Student: The target is a type II toxin-antitoxin system YafQ family toxin from an unclassified Bifidobacterium.

Target sequence: MYELSFSKEFLRDAKKLKKKHYDMGKLYEVFHVLERGDAETLRRKYRDHQLKGDLKAYRELHVEADWLLIYRVEENILLITLMRTGSHDQLLR

Starting nanobody, numbered sequentially along the chain: QVQLVETGGGLVQPGGSLRLSCTASGFEFFIVNVTWYRQAPGKQRELVAVIYYDGDKTNYTDSVRGRFTISRDNTKNMVYLQMNSLKPEDTAVYYCNVRSLGSWGQGTQVTVSS

All structures and binding changes here are computed predictions, not observations.

What happens when the binder's CDR2 takes tyrosine 53 to phenylalanine and aspartate 54 to glutamate?

Tutor: Predicted affinity decreases sharply, leaving no reliable pose. Tyr53 originally packs against the target's helical Tyr28, Phe31, His32 and Glu35, hydrogen bonding to the last two. Phenylalanine lacks its hydroxyl, a plausible cost, though the longer acid at 54 may also contribute.

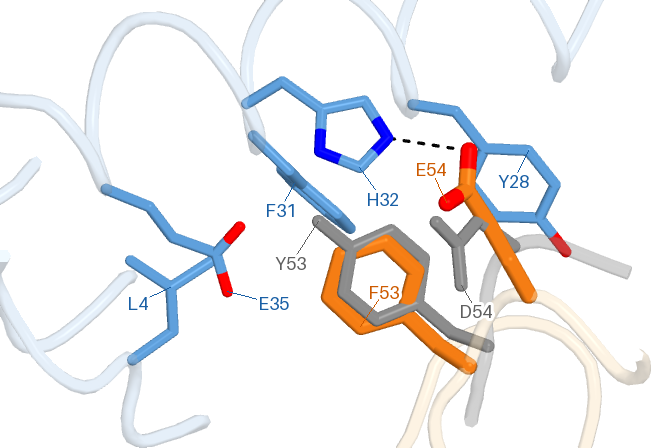
Tyrosine 53 to phenylalanine and aspartate 54 to glutamate near target Tyr28, His32 and Glu35, with old side chains gray, new ones orange and target residues blue. Each close-up shows one of several predicted models, with close polar atoms joined by dashes; a bond that most other predictions lack is treated as absent in the text.

Student: What about isoleucine 31 to tyrosine in CDR1, with arginine 99 to tyrosine in CDR3?

Tutor: The pair is predicted to destabilize the complex greatly, and its placement becomes uncertain. Ile31 sits against the target's hydrophobic Phe10, Leu27 and Phe31, where tyrosine may be too bulky. Replacing Arg99 also forfeits a salt bridge to target Glu3.

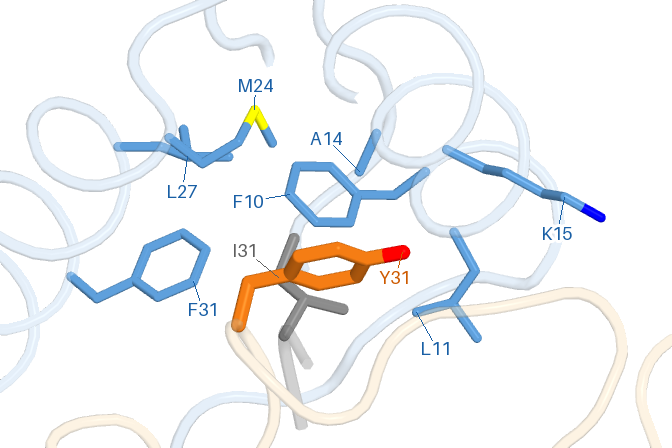
Isoleucine 31 to tyrosine beside target Phe10, Leu27 and Phe31.

Student: And aspartate 54 to glutamine with serine 100 to phenylalanine?

Tutor: The modelled interface deteriorates severely, with no dependable arrangement. The binder's Asp54 only grazes target His32, while Ser100 hydrogen bonds to target Ser5 and the backbone of Phe6. Phenylalanine offers no polar side chain and needs more room, but either mutation could be responsible.

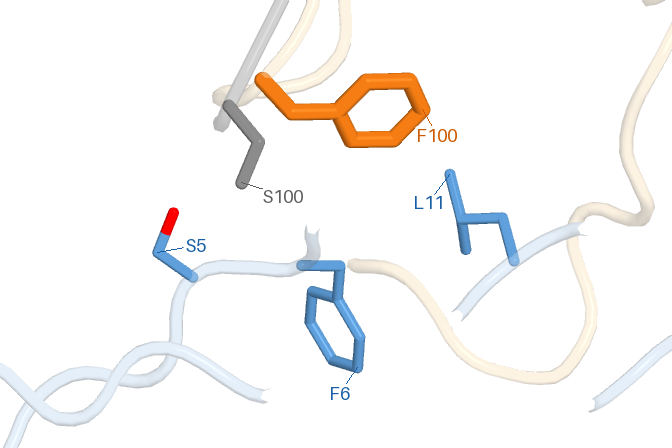
Serine 100 to phenylalanine near target Ser5, Phe6 and Leu11.

Student: Suppose isoleucine 31 to tyrosine comes with arginine 99 to methionine?

Tutor: Again predicted affinity decreases steeply, without a trustworthy pose. Both designs with binder Tyr31 also remove the charge that pairs with target Glu3, so crowding and the missing salt bridge cannot be told apart.

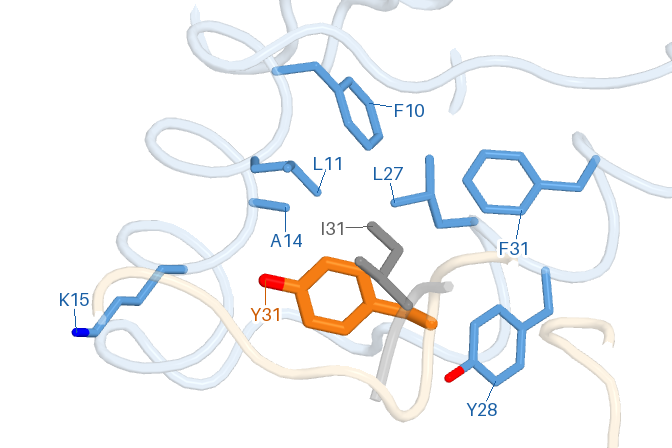
Isoleucine 31 to tyrosine among target Phe10, Leu11, Leu27 and Phe31.

Student: What does glycine 55 to alanine do in CDR2?

Tutor: It is predicted to stabilize the complex and becomes the running best. Neither residue makes lasting contact with the target. However, neighboring Asp54 now packs on target Tyr28 and hydrogen bonds to His32, while the binder's Phe27 leaves target Leu11. Alanine is less flexible than glycine and may steady the loop.

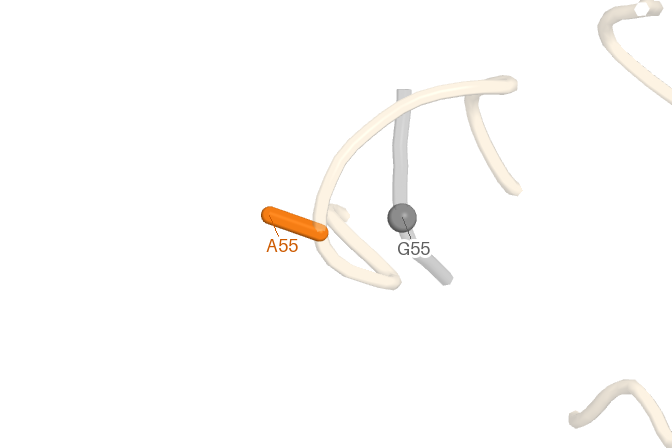
Glycine 55 to alanine, with no target residue close enough to draw.

Student: Keeping Ala55, how does valine 32 to phenylalanine fare in CDR1?

Tutor: The modelled interface deteriorates badly, and the nanobody cannot be placed reliably. Its Val32 has no consistent target contact in the running best, so lost contacts do not explain this. The ring may fit poorly in these particular surroundings.

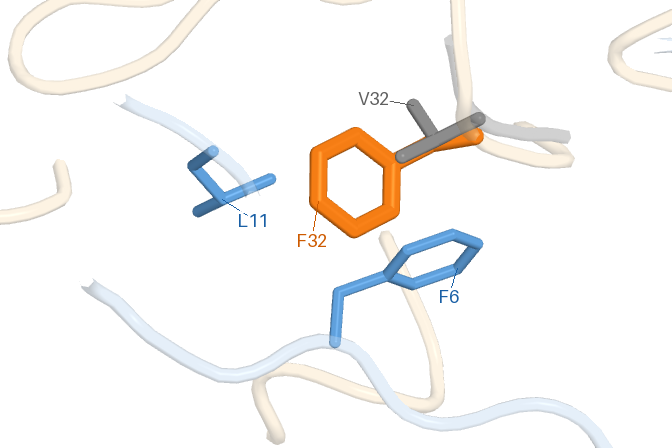
Valine 32 to phenylalanine near target Phe6 and Leu11.

Student: And isoleucine 31 to leucine with valine 32 to tyrosine?

Tutor: Predicted affinity increases, making this the running best. Leu31 keeps isoleucine's contacts with target Phe6 and Phe31 but trades Phe10 for Ala14, and Tyr32 adds packing on target Phe6. The binder's Asp54 and Lys57 also settle against target His32. Meanwhile, binder Glu28 and Arg99 lose salt bridges to target Lys15 and Glu3, and binder Leu101 leaves target Leu11.

Since phenylalanine alone fares poorly at 32, the tyrosine hydroxyl or the reshaped neighbor may make the ring acceptable.

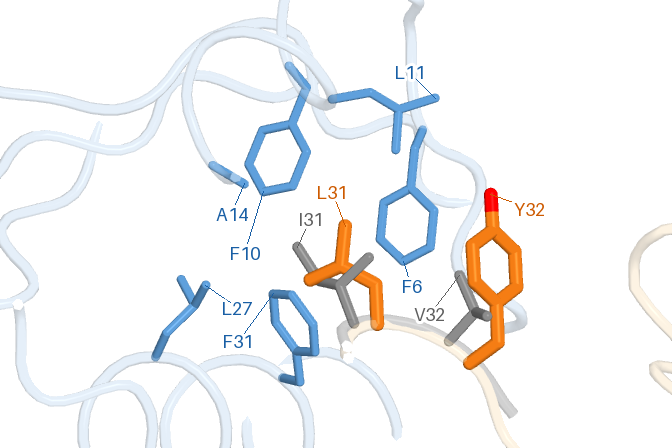
Isoleucine 31 to leucine and valine 32 to tyrosine by target Phe6, Phe10, Ala14 and Phe31.

Student: From there, what about phenylalanine 30 to valine, tyrosine 32 to leucine and lysine 57 to leucine?

Tutor: These are predicted to destabilize the complex strongly, leaving the pose unresolved. The binder's Phe30 packs on target Ala14, Lys18 and Met24, with a backbone hydrogen bond to Tyr28. Valine probably cannot span that surface, but the residues touching target Phe6 and His32 change too.

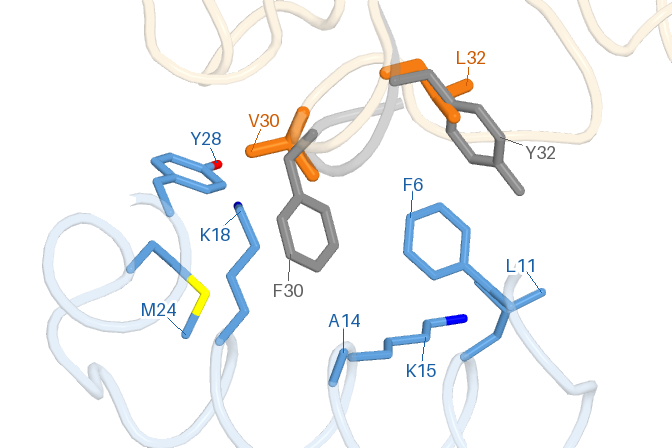
Phenylalanine 30 to valine and tyrosine 32 to leucine, overlaid on the earlier pose near target Phe6, Ala14, Lys18 and Met24.

Student: How about phenylalanine 30 to tryptophan, tyrosine 32 to methionine and aspartate 54 to histidine?

Tutor: Predicted affinity decreases greatly, and no convincing pose emerges. Tryptophan may overfill the space by target Met24, methionine removes the ring against target Phe6, and histidine replaces the acid bonded to target His32. Their separate effects are unknown.

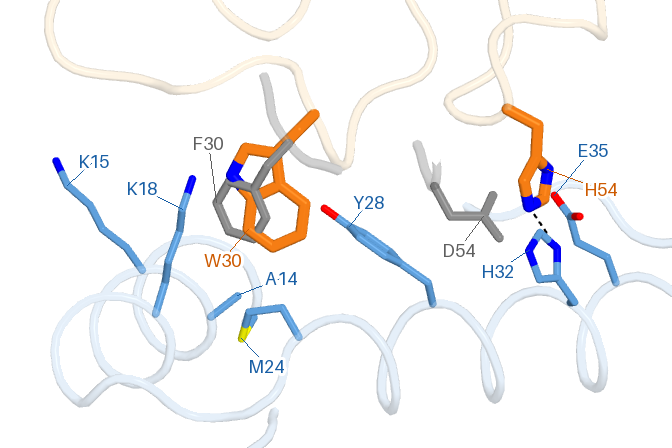
Phenylalanine 30 to tryptophan and aspartate 54 to histidine near target Lys18, Met24, Tyr28 and His32.

Student: What does aspartate 54 to asparagine do alone?

Tutor: The modelled interface deteriorates markedly. Asn54 still packs on target Tyr28 and hydrogen bonds to His32, losing only its packing against that histidine. So small a contact change hardly explains the drop. Because the side chains are similar in size, aspartate's charge or its pair of accepting oxygens may matter.

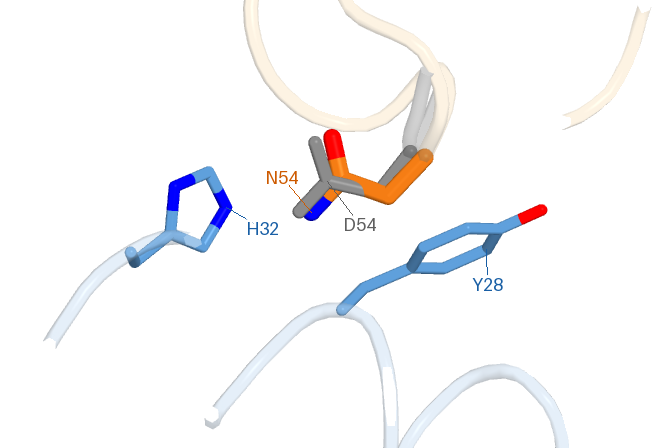
Aspartate 54 to asparagine beside target Tyr28 and His32.

Student: And tyrosine 53 to alanine?

Tutor: A large decrease in predicted affinity follows. Ala53 reaches only target Tyr28, giving up Phe31, His32 and Glu35, including the hydrogen bonds. The binder's Asp54 also loses hold of target His32. Binder Glu28 gains a salt bridge to target Lys15, and Phe30 packs on that lysine, without compensating. Tyr53 seems both to grip the helix and to position its neighbor.

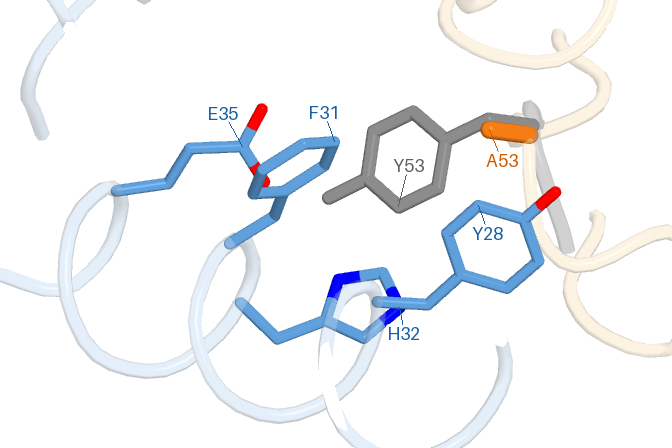
Tyrosine 53 to alanine facing target Tyr28, Phe31, His32 and Glu35.

Student: What comes of tyrosine 52 to proline with aspartate 54 to arginine?

Tutor: They are predicted to destabilize the complex severely, with no reliable docking. The binder's Tyr52 only brushes target His32, but proline could distort CDR2. Arginine also puts a long, positive side chain where a short acid bonds to that histidine.

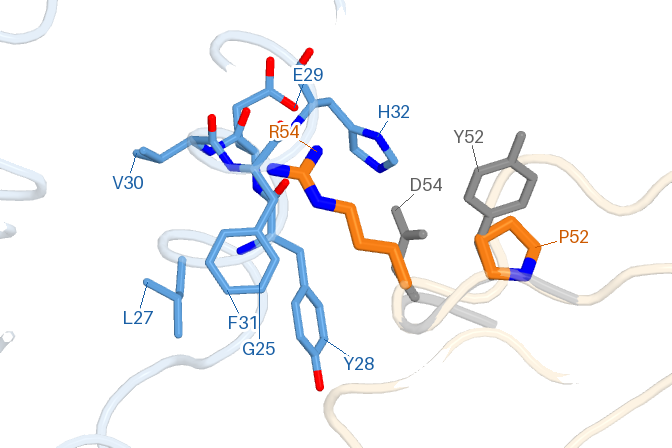
Tyrosine 52 to proline and aspartate 54 to arginine, overlaid on the earlier pose near target Tyr28, Phe31 and His32.

Student: And tyrosine 52 to leucine with tyrosine 53 to histidine?

Tutor: The modelled interface deteriorates sharply and the pose is uncertain. Binder position 52 has little contact to lose, which points suspicion at 53. Histidine is aromatic and polar, but may be too short to reach target His32 and Glu35 as tyrosine does.

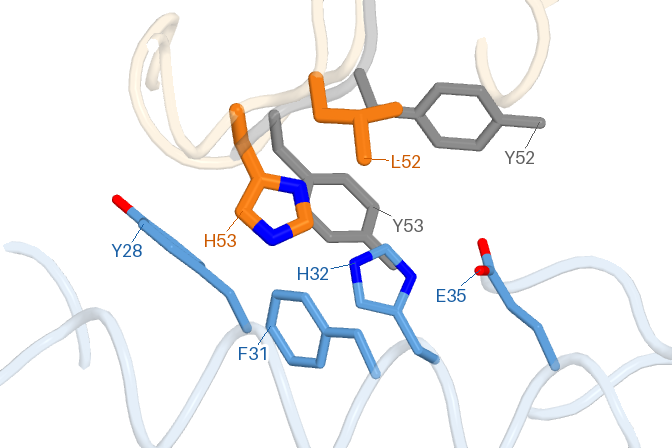
Tyrosine 52 to leucine and tyrosine 53 to histidine near target Phe31, His32 and Glu35.

Student: What about aspartate 56 to serine in CDR2 and glycine 102 to asparagine in CDR3?

Tutor: The modelled interface improves, and this becomes the running best. Ser56 hydrogen bonds to target His32, where aspartate had no stable contact, although binder Asp54 and Lys57 stop packing on that histidine. Position 102 makes no persistent contact either way. The new bond may help, but neither mutation is tested alone.

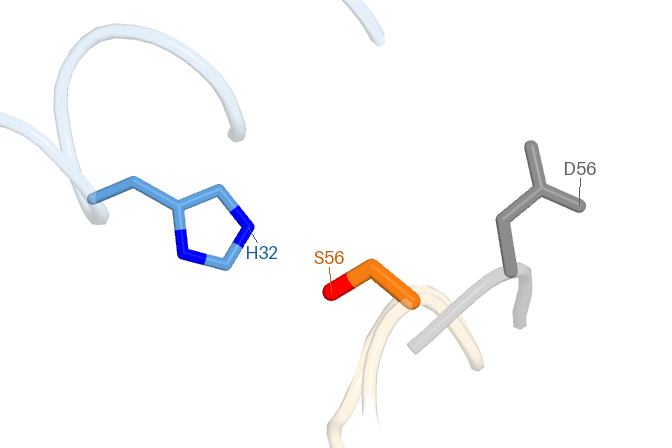
Aspartate 56 to serine beside target His32.

Student: With those kept, how do glutamate 28 to lysine and aspartate 54 to glutamate fare?

Tutor: Predicted affinity decreases heavily, and no pose is dependable. The binder's Glu28 lies against target Leu11 and Lys15, so lysine could bring charge repulsion. Glutamate keeps the charge at 54, but its extra length may disturb the hydrogen bond to target His32.

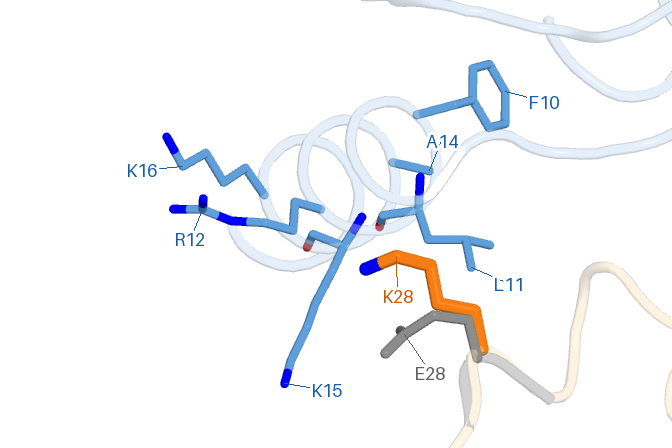
Glutamate 28 to lysine, overlaid on the earlier pose near target Leu11, Arg12 and Lys15.

Student: And tyrosine 52 to asparagine, lysine 57 to arginine and serine 100 to alanine?

Tutor: Together they are predicted to stabilize the complex, giving a new running best. Arg57 forms a salt bridge with target Glu35, where lysine had no regular partner, and binder Tyr32 gains packing on target Leu11. Asn52 only skims target His32, which tyrosine packed against, and Ser56 loses its bond there. Position 100 has no steady contact before or after. Arginine's broad charged tip plausibly helps, though the credit belongs to the combination.

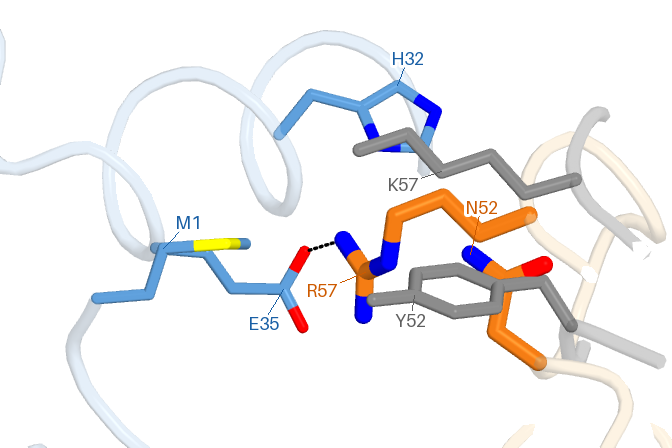
Tyrosine 52 to asparagine and lysine 57 to arginine near target Met1, His32 and Glu35.

Student: On that design, what about phenylalanine 30 to glutamate, leucine 31 to isoleucine and serine 56 to histidine?

Tutor: The modelled interface deteriorates drastically, with no credible placement. Glutamate puts a charge where binder Phe30 covers target Ala14 and Met24, probably a poor match despite nearby Lys18. Isoleucine may alter packing on target Phe6 and Phe31, and histidine adds bulk where Ser56 scarcely meets target His32.

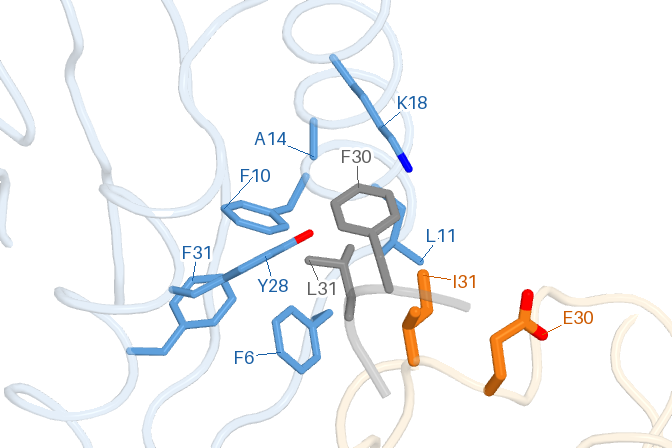
Phenylalanine 30 to glutamate and leucine 31 to isoleucine near target Phe6, Ala14, Lys18 and Phe31.

Student: And phenylalanine 30 to leucine with leucine 31 to isoleucine?

Tutor: Predicted affinity decreases substantially, again without a reliable pose. Leucine is hydrophobic but lacks the flat ring that covers target Ala14, Lys18 and Met24. Isoleucine is tolerated at binder position 31 in the starting design, so losing Phe30 is the likelier cause, though isoleucine may suit Tyr32 less well.

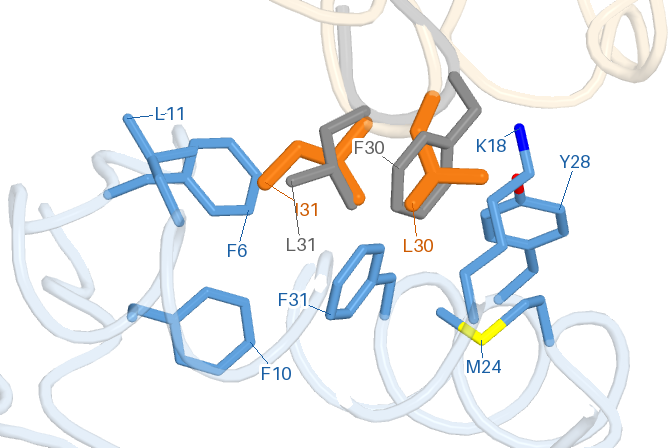
Phenylalanine 30 to leucine and leucine 31 to isoleucine near target Phe6, Lys18, Met24 and Phe31.

Student: Which design is best overall?

Tutor: The one carrying Leu31, Tyr32, Asn52, Ala55, Ser56, Arg57, Ala100 and Asn102. Its predicted affinity increases greatly over the start, and its interface is modelled with confidence.

Final sequence: QVQLVETGGGLVQPGGSLRLSCTASGFEFFLYNVTWYRQAPGKQRELVAVINYDASRTNYTDSVRGRFTISRDNTKNMVYLQMNSLKPEDTAVYYCNVRALNSWGQGTQVTVSS

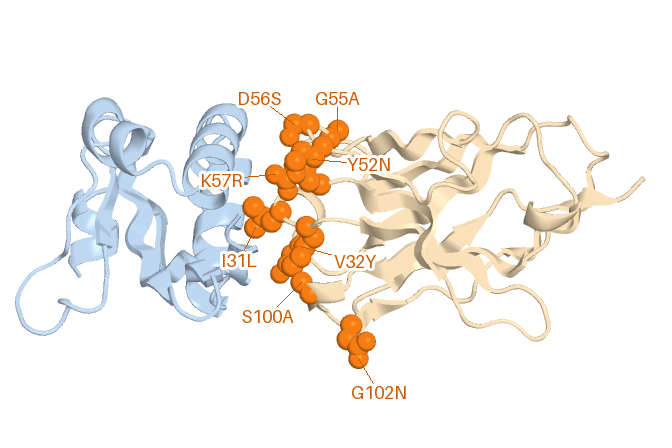
The final complex, with the target pale blue, the binder pale orange and side chains differing from the start as orange spheres.

Student: What does this target want from a binder?

Tutor: The predictions favor hydrophobic packing from CDR1: Phe30 against target Ala14, Lys18 and Met24, Leu31 against target Phe6 and Phe31, and Tyr32 against target Phe6 and Leu11. Binder Glu28 rests on target Lys15.

From CDR2, they favor Tyr53 packing along the target helix and hydrogen bonding to His32 and Glu35, the short acid Asp54 bonding to target His32, and Arg57 pairing with target Glu35. Alanine beats glycine at binder position 55, apparently indirectly, and framework Asn74 hydrogen bonds to target Tyr28.

The clearest things to avoid, each tested alone, are alanine at binder position 53, asparagine at 54, and phenylalanine at 32 beside Ile31. Replacing Phe30, or placing tyrosine at 31 or lysine at 28, also looks unfavorable, although that evidence comes only from combined mutations.